# Side-chain replacements in a nanobody against a Rap1a immunity protein domain-containing protein

Target, a Rap1a immunity protein domain-containing protein from Hyphomicrobiales: MTRARKLKISSILAGSLVFAIDSTAFADQQFDADKVMKEMDEVQRYTYLAGVIEGLAVARYMKDGKQSAGMNCIYDWFYDDKSTVDTIYAAFRKYGTYPPGSVVDVLAKQKCGE

Starting nanobody, numbered sequentially like the target: QVQLQESGGGLVEAGGSLRLSCLGSGLASTFHAVGWFRQAPGKEREFVASIYISSGIPNYADSVKGRFTISRDNAKNTVYLQMSSLKPEDTAVYYCAGKRPFKDTVWGQGTQVTVSS

This is the structural model for those sequences.
């Protein structure tokens, strides 16, 4: 029950008598693909995805020993392919309990390899 | 509507250097990538160099690697092409181009670079 979160929850609950005082706070703190789809508007959602894509693209560039081909594939997949955003949203609906960055990472690897 | 304006072209002798600038109001917030293309008389427009605006990571055509350097200054909404060791084959109109999501590429008007023997 207890973690590094400080959301007022912590306390005590150390556990024993399982404190029922604020159990809903734990659910509200989990961030997953369902939250992206249900709680963000279209502008927020696209901006979030662009941030994820920028990170994945640079990470791929570094993993490839600073070779651009994999990075360029990820950028082109997201920014130049009009179907990509809808593909990501469909995956977020299907895998709603997963971290959204992990879902996007899998899709990017399916398109652009490892 | 963001417009791109090139500057810095001119006449230079072989072995010389020029720096091209591409300025656009809102360039750094509008485009994810900005680059340079060139077109010599009677030829197709060809890729020269590009830079991803957020990361600053460049791409170069093989014909210019080691001679040209692309850079950006996001605070000034400007992308630069430093051209060194210029050859007569580099003679062309140089165009700045900006890529943005789901819309056509934005092109500048072009600046002439002429490299004399």
């Amino acid at each position: 029950m207890t973690r590094a979160r400080k959301l007022k929850i912590s306390s005590i609950l150390a556990g024993s008598l399982v404190f029922a005082i604020d159990s809903t706070a734990f659910a509200d703190q989990q961030f997953d693909a369902d939250k992206v789809m249900k709680e963000m508007d279209e502008v927020q959602r696209y901006t979030y995805l662009a941030g994820v894509i920028e990170g994945l693209a640079v990470a791929r560039y570094m993993k490839d020993g600073k070779q651009s081909a994999g990075m360029n594939c990820i950028y082109d997949w997201f920014y130049d392919d009009k179907s990509t955003v809808d593909t990501i949203y469909a995956a977020f609906r299907k895998y709603g309990t997963y971290p959204p960055g992990s879902v996007v990472d899998v899709l990017a690897k399916q398109k652009c390899g490892e | 509507q963001v417009q791109l304006q090139e500057s810095g072209g001119g006449l230079v002798e072989a072995g010389g250097s020029l720096r091209l600038s591409c300025l656009g109001s809102g360039l750094a917030s509008t485009f994810h990538a900005v680059g340079w293309f060139r077109q010599a008389p009677g030829k197709e427009r060809e890729f020269v160099a590009s830079i991803y605006i957020s990361s600053g990571i460049p791409n170069y055509a093989d014909s210019v690697k080691g001679r040209f350097t692309i850079s950006r200054d996001n605070a000034k909404n400007t992308v630069y092409l430093q051209m060194s060791s210029l050859k007569p084959e580099d003679t062309a109109v140089y165009y700045c181009a900006g890529k943005r999501p789901f819309k056509d590429t934005v092109w500048g008007q072009g600046t002439q670079v002429t490299v004399s023997s």

All structures and binding outcomes here were predicted by computer, and none was measured.

## Trial 1: tryptophan in place of His32

With tryptophan in place of His32 in CDR1, the nanobody underperformed the starting design in silico by a wide margin. Histidine had rested against the target's Tyr79, whereas the variant could not be placed reliably. The fused rings may have been too bulky.

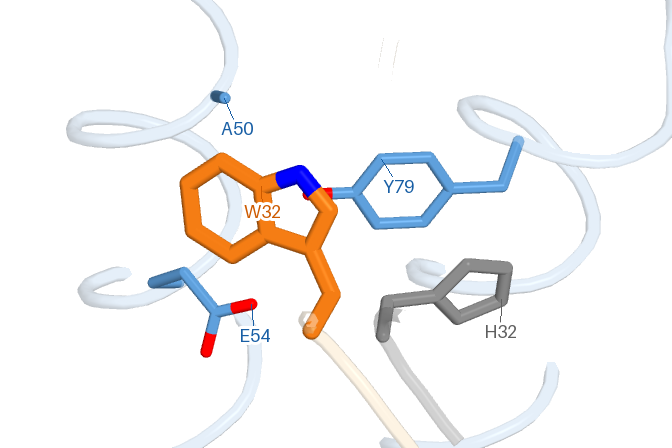
Tryptophan (orange) in place of His32 (gray), with target Ala50, Glu54 and Tyr79 (blue). Dashes in these pictures mark polar contacts in a single prediction; a bond that most other predictions lack is treated as absent in the text.

## Trial 2: tyrosine in place of His32

Tyrosine in place of His32 outperformed the starting design in silico and was carried forward as the baseline. It kept the contact with target Tyr79, and the nanobody's Phe102 gained a backbone-to-backbone hydrogen bond with that same residue. Tyrosine's ring and polar tip may have seated both loops better.

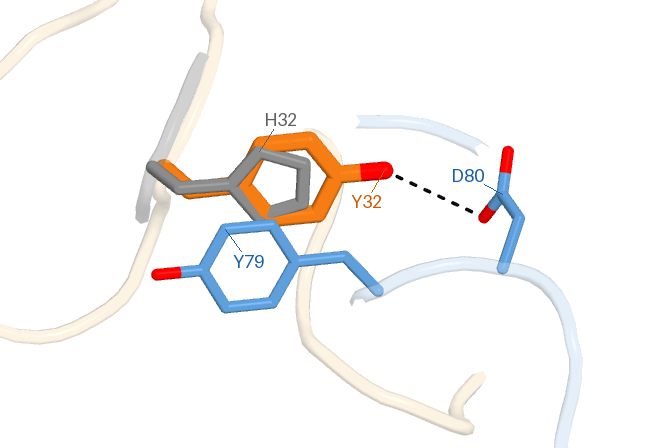
Tyrosine in place of His32, with target Tyr79 and Asp80.

## Trial 3: leucine in place of Tyr52

Leucine in place of Tyr52 in CDR2 badly underperformed the baseline in silico. Tyrosine had lain against target Met71 and Tyr75 while hydrogen-bonding to Asn72. Leucine, shorter and unable to make that side-chain bond, left the binding arrangement uncertain.

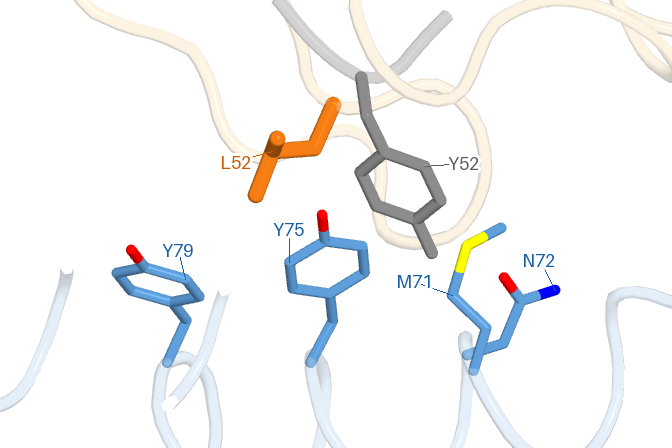
Leucine in place of Tyr52, with target Met71, Asn72, Tyr75 and Tyr79.

## Trial 4: arginine in place of Tyr52

The variant with arginine in place of Tyr52 greatly underperformed in silico, and no dependable complex emerged. Arginine can donate hydrogen bonds, but its flexible, charged chain was probably a poor match for target Met71 and Tyr75.

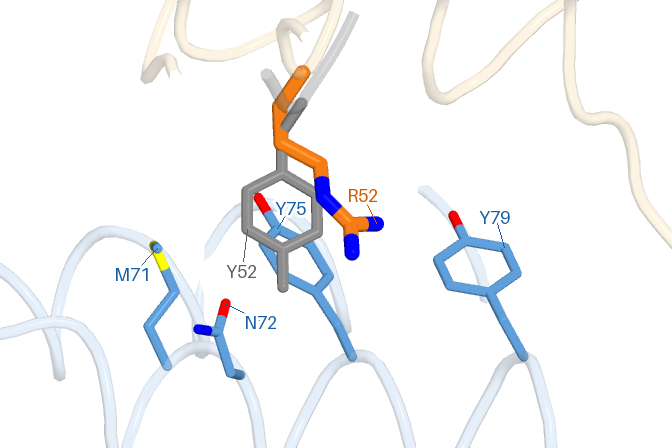
Arginine in place of Tyr52, with target Met71, Asn72, Tyr75 and Tyr79.

## Trial 5: valine in place of Tyr32

Putting valine in place of Tyr32 made the design underperform severely in silico. Its position on the target became doubtful, perhaps because a short, branched side chain could not cover target Tyr79 as the ring had.

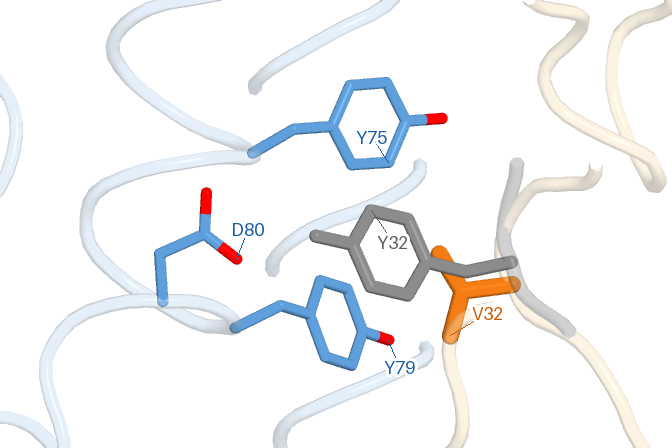
Valine in place of Tyr32, with target Tyr75, Tyr79 and Asp80.

## Trial 6: phenylalanine in place of Tyr52

Phenylalanine in place of Tyr52 underperformed the baseline heavily in silico. Although it retained a ring to offer target Met71 and Tyr75, the model settled on no trustworthy arrangement. Only the hydroxyl had been removed, suggesting that this group mattered, probably through the bond to target Asn72.

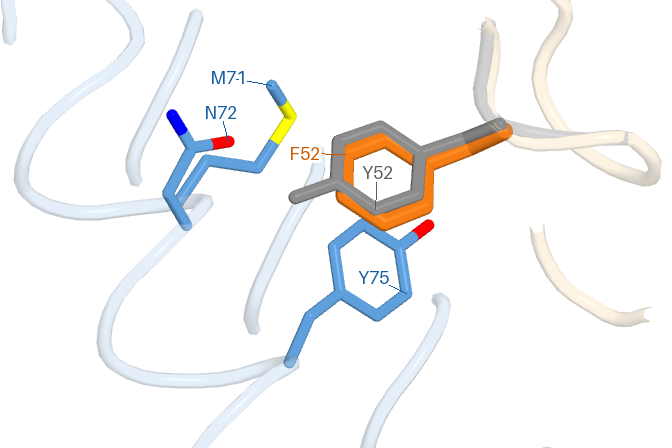
Phenylalanine in place of Tyr52, with target Met71, Asn72 and Tyr75.

## Trial 7: arginine in place of Lys99

With arginine in place of Lys99 in CDR3, the design roughly matched the baseline in silico, and lysine stayed. Arginine preserved the salt bridge to target Asp80 and added another to Asp76. Either positive side chain apparently suited this acidic patch, and the extra pairing brought no clear benefit.

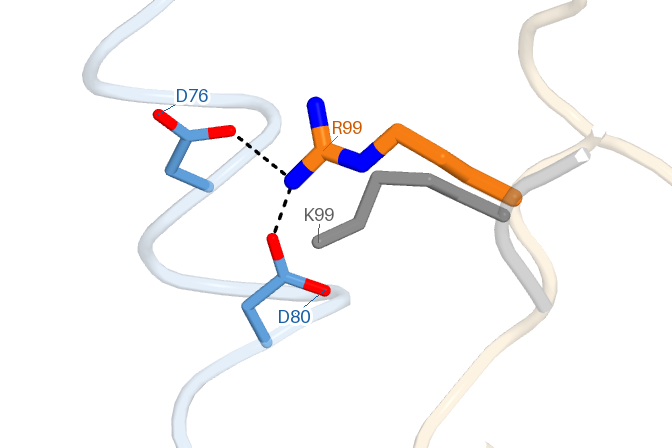
Arginine in place of Lys99, with target Asp76 and Asp80.

## Trial 8: isoleucine in place of Pro58

Isoleucine in place of Pro58 in CDR2 underperformed sharply in silico. Proline had only grazed target Ser68, so its contacts did not explain why the variant lacked a reliable placement. Its rigid ring may have held the neighboring Ile57 and Asn59 in position.

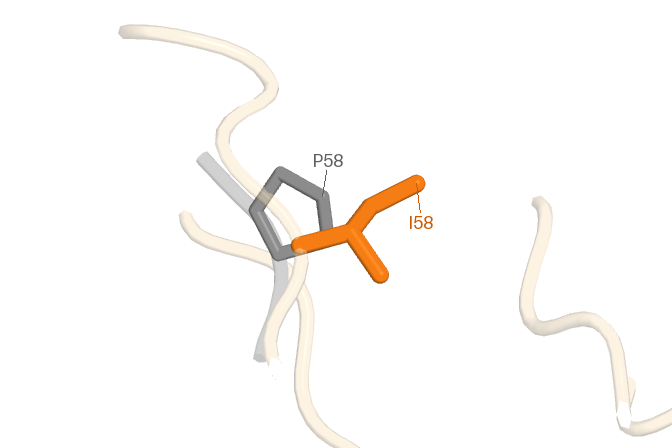
Isoleucine in place of Pro58, with no target residue close enough to draw.

## Trial 9: serine in place of Asn59

The design carrying serine in place of Asn59 in CDR2 underperformed by a long way in silico. Asparagine had hydrogen-bonded to target Ser68 and Asn72, while the variant gave no credible complex. Serine, though polar, may have been too short to bridge them.

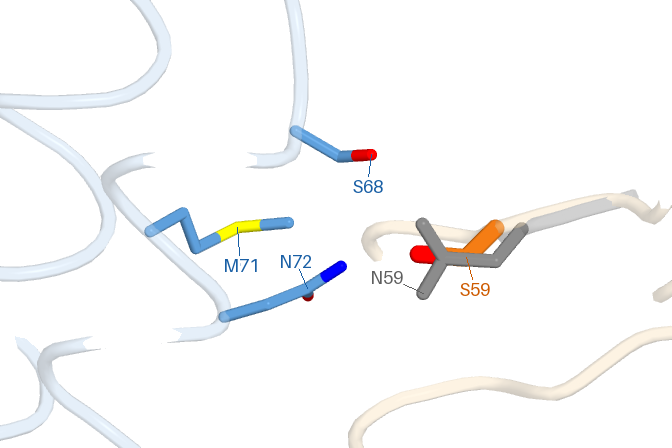
Serine in place of Asn59, with target Ser68, Met71 and Asn72.

## Trial 10: alanine in place of Tyr32

Alanine in place of Tyr32 greatly underperformed the baseline in silico. The prediction no longer fixed where the nanobody sat, plausibly because a methyl group offered target Tyr79 so little surface.

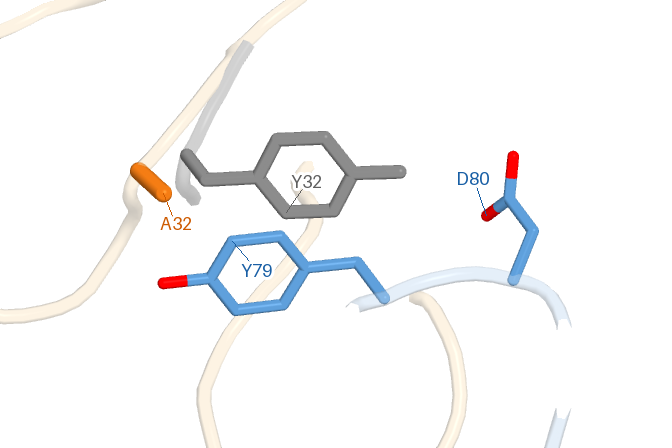
Alanine in place of Tyr32, with target Tyr79 and Asp80.

## Trial 11: histidine in place of Tyr52

Given histidine in place of Tyr52, the nanobody underperformed badly in silico and could not be positioned with confidence. Histidine is both aromatic and polar, but it probably lacked the reach to lie against target Met71 and Tyr75 while bonding to Asn72.

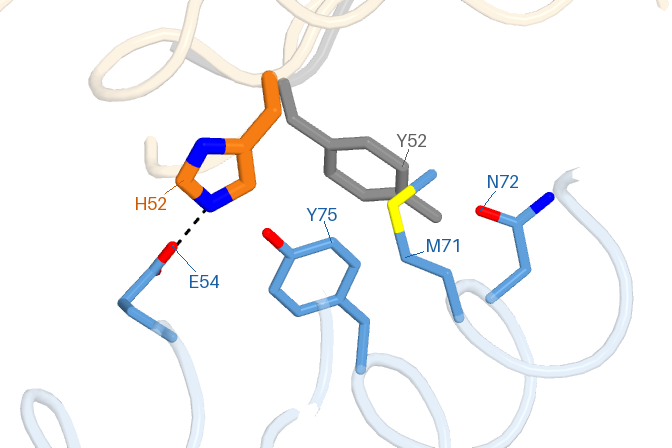
Histidine in place of Tyr52, with target Glu54, Met71, Asn72 and Tyr75.

## Trial 12: isoleucine in place of Ser55

Isoleucine in place of Ser55 in CDR2 outperformed the baseline in silico and was kept alongside Tyr32. Serine had only brushed target Val58 and Tyr75, whereas isoleucine nestled against both, probably burying more nonpolar surface.

Elsewhere, the nanobody's Tyr32 gained contact with target Tyr75, and its Ser54 formed a hydrogen bond to target Glu54. Its Phe102 lost the backbone bond to target Tyr79, so the improvement accompanied a wider adjustment of the interface.

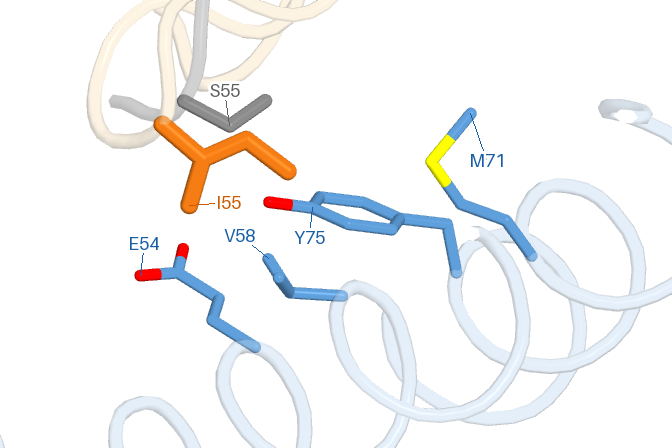
Isoleucine in place of Ser55, with target Glu54, Val58, Met71 and Tyr75.

## Trial 13: asparagine in place of Phe102

With asparagine in place of Phe102 in CDR3, the design outperformed the baseline in silico and succeeded it, retaining Tyr32 and Ile55. Phenylalanine had leaned on target Tyr79 and Lys82. Asparagine stayed against Lys82, restored the backbone-to-backbone bond with Tyr79 and hydrogen-bonded to the backbone of Asp81 and Lys82. Loops often expose backbone groups, which likely made an amide a better partner here than a nonpolar ring.

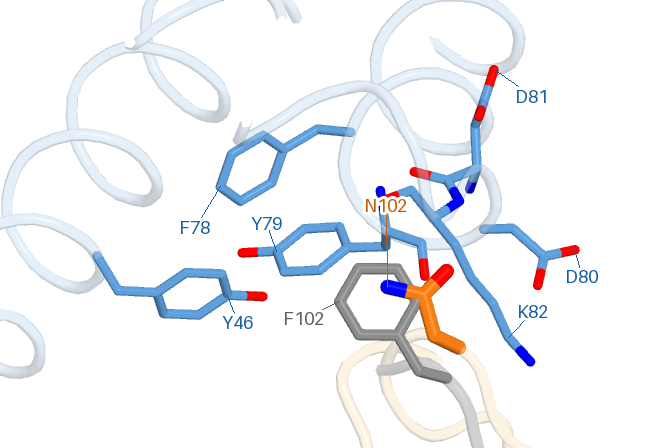
Asparagine in place of Phe102, with target Tyr46, Phe78, Tyr79, Asp80, Asp81 and Lys82.

## Trial 14: glycine in place of Tyr32

Glycine in place of Tyr32 severely underperformed the new baseline in silico. It removed the ring that had touched target Tyr75 and Tyr79, and the complex became uncertain. Added flexibility in CDR1 may have compounded the loss.

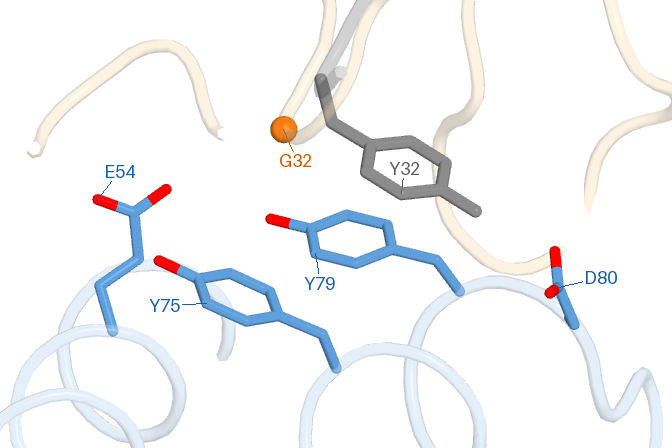
Glycine in place of Tyr32, with target Glu54, Tyr75, Tyr79 and Asp80.

## Trial 15: valine in place of Ile55

Valine in place of Ile55 ran about level with the baseline in silico, so isoleucine remained. Valine kept the contact with target Val58 but lost Tyr75, while the nanobody's Ile57 gained contact with Val58. A branched, nonpolar side chain seemed sufficient, perhaps with help from that neighbor.

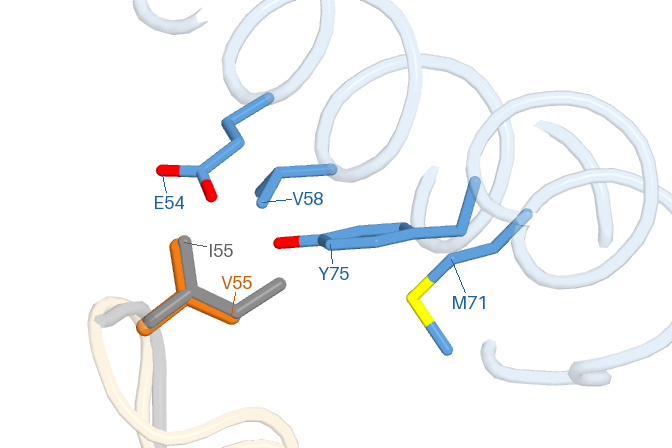
Valine in place of Ile55, with target Glu54, Val58, Met71 and Tyr75.

## Trial 16: phenylalanine in place of Tyr32

The variant with phenylalanine in place of Tyr32 underperformed by a large margin in silico. Its ring still met target Tyr75 and Tyr79, though the nanobody's Asn102 lost its bond to the backbone of target Asp81. The result pointed to a role for tyrosine's hydroxyl, but the contacts revealed no partner for it and did not fully explain the drop.

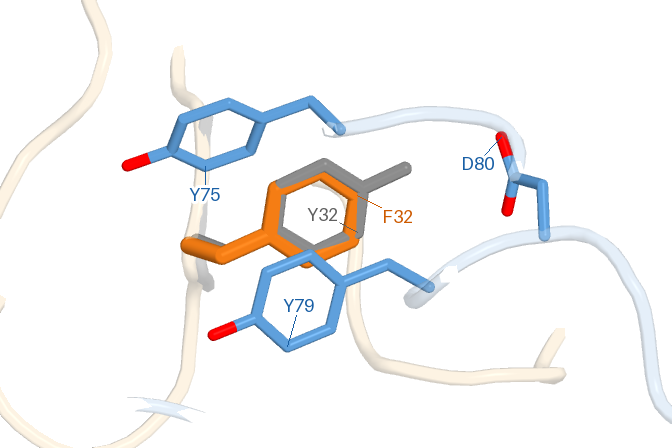
Phenylalanine in place of Tyr32, with target Tyr75, Tyr79 and Asp80.

## Trial 17: leucine in place of Tyr52

Leucine in place of Tyr52, now combined with Ile55 and Asn102, again underperformed heavily in silico. No reliable arrangement appeared, so the gains elsewhere seemingly could not cover for tyrosine's contacts with target Met71, Asn72 and Tyr75.

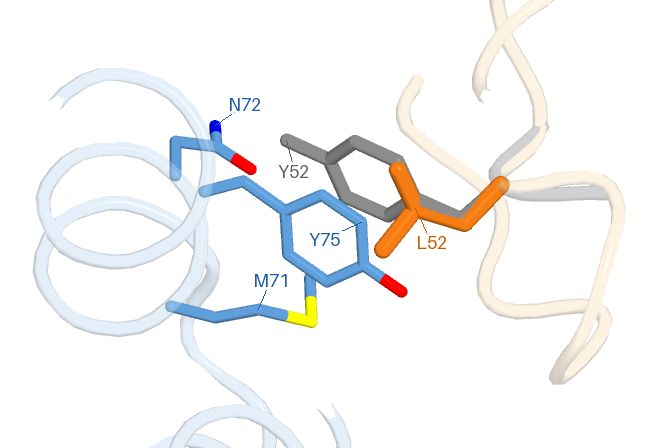
Leucine in place of Tyr52, laid onto the earlier design's pose, with target Met71, Asn72 and Tyr75.

## Trial 18: glycine in place of Asn102

With glycine in place of Asn102, the nanobody underperformed the baseline in silico. Its backbone still hydrogen-bonded to target Tyr79 and Lys82, but the bond to Asp81 and the snug fit against Lys82 disappeared. Asparagine's side chain therefore appeared to add something the backbone could not supply.

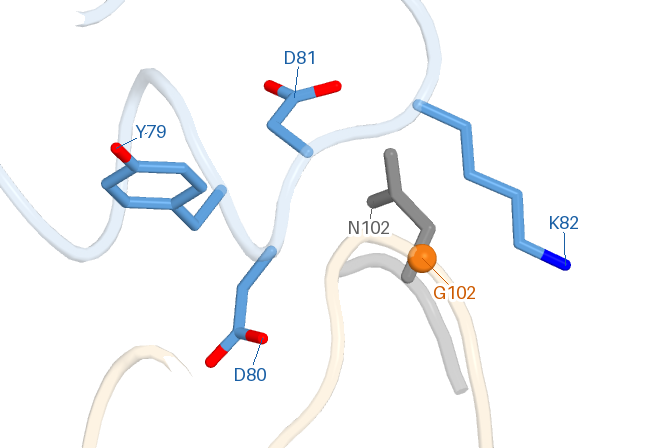
Glycine in place of Asn102, with target Tyr79, Asp80, Asp81 and Lys82.

## Trial 19: phenylalanine in place of Asn59

Phenylalanine in place of Asn59 greatly underperformed the baseline in silico and left the placement unresolved. The bulky ring could not reproduce the hydrogen bonds to target Ser68 and Asn72. Together with the serine result, this suggested that both length and polarity mattered.

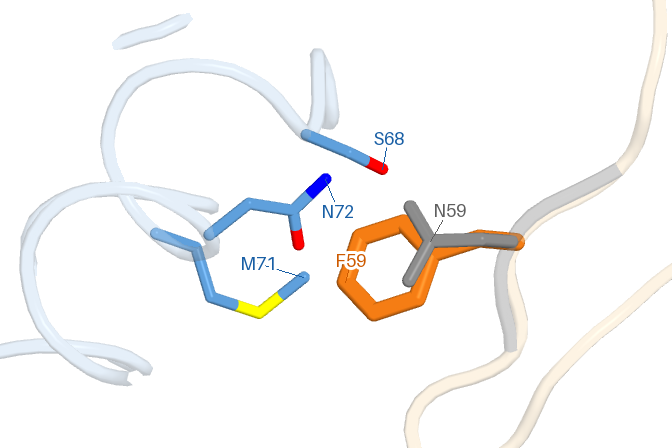
Phenylalanine in place of Asn59, laid onto the earlier design's pose, with target Ser68, Met71 and Asn72.

## The final design

The best design, from trial 13, carried tyrosine in place of His32, isoleucine in place of Ser55 and asparagine in place of Phe102. It far outperformed the starting nanobody in silico, and its interface was predicted with confidence.

Final sequence: QVQLQESGGGLVEAGGSLRLSCLGSGLASTFYAVGWFRQAPGKEREFVASIYISIGIPNYADSVKGRFTISRDNAKNTVYLQMSSLKPEDTAVYYCAGKRPNKDTVWGQGTQVTVSS

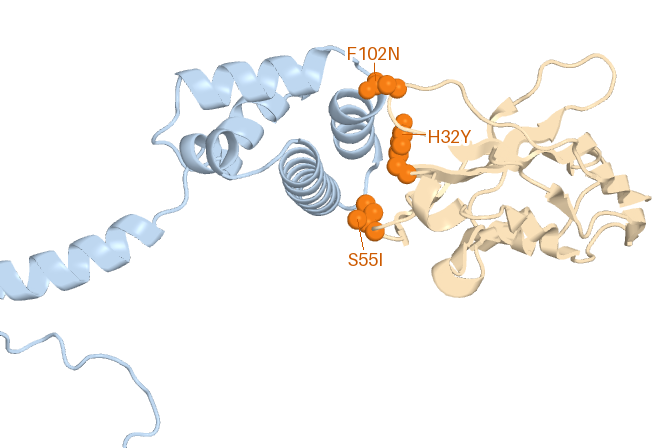
The whole final complex, with the target pale blue, the nanobody pale orange and side chains differing from the start as orange spheres.

## What the predictions favored against this target

Along the target's helices, the predictions favored tyrosine at nanobody position 32, against Tyr75 and Tyr79, and at position 52, against Met71 and Tyr75 with a hydrogen bond to Asn72. Position 55 suited isoleucine or valine beside target Val58. Position 59 called for asparagine to bridge target Ser68 and Asn72, and position 99 accepted lysine or arginine opposite target Asp80. At the target's Asp81–Lys82 loop, asparagine was preferred at position 102 for bonding to the backbone.

The nanobody's Ser54 bonded to target Glu54, its Ile57 met Tyr61 and Met71, and its Pro101 met Tyr79, but none was varied, so their preferences remained unknown.

The predictions argued against shrinking or enlarging either key tyrosine, or even removing its hydroxyl. They also disfavored serine or phenylalanine at position 59, phenylalanine or glycine at position 102, and isoleucine in place of Pro58, a residue that seemed to matter despite making little contact with the target.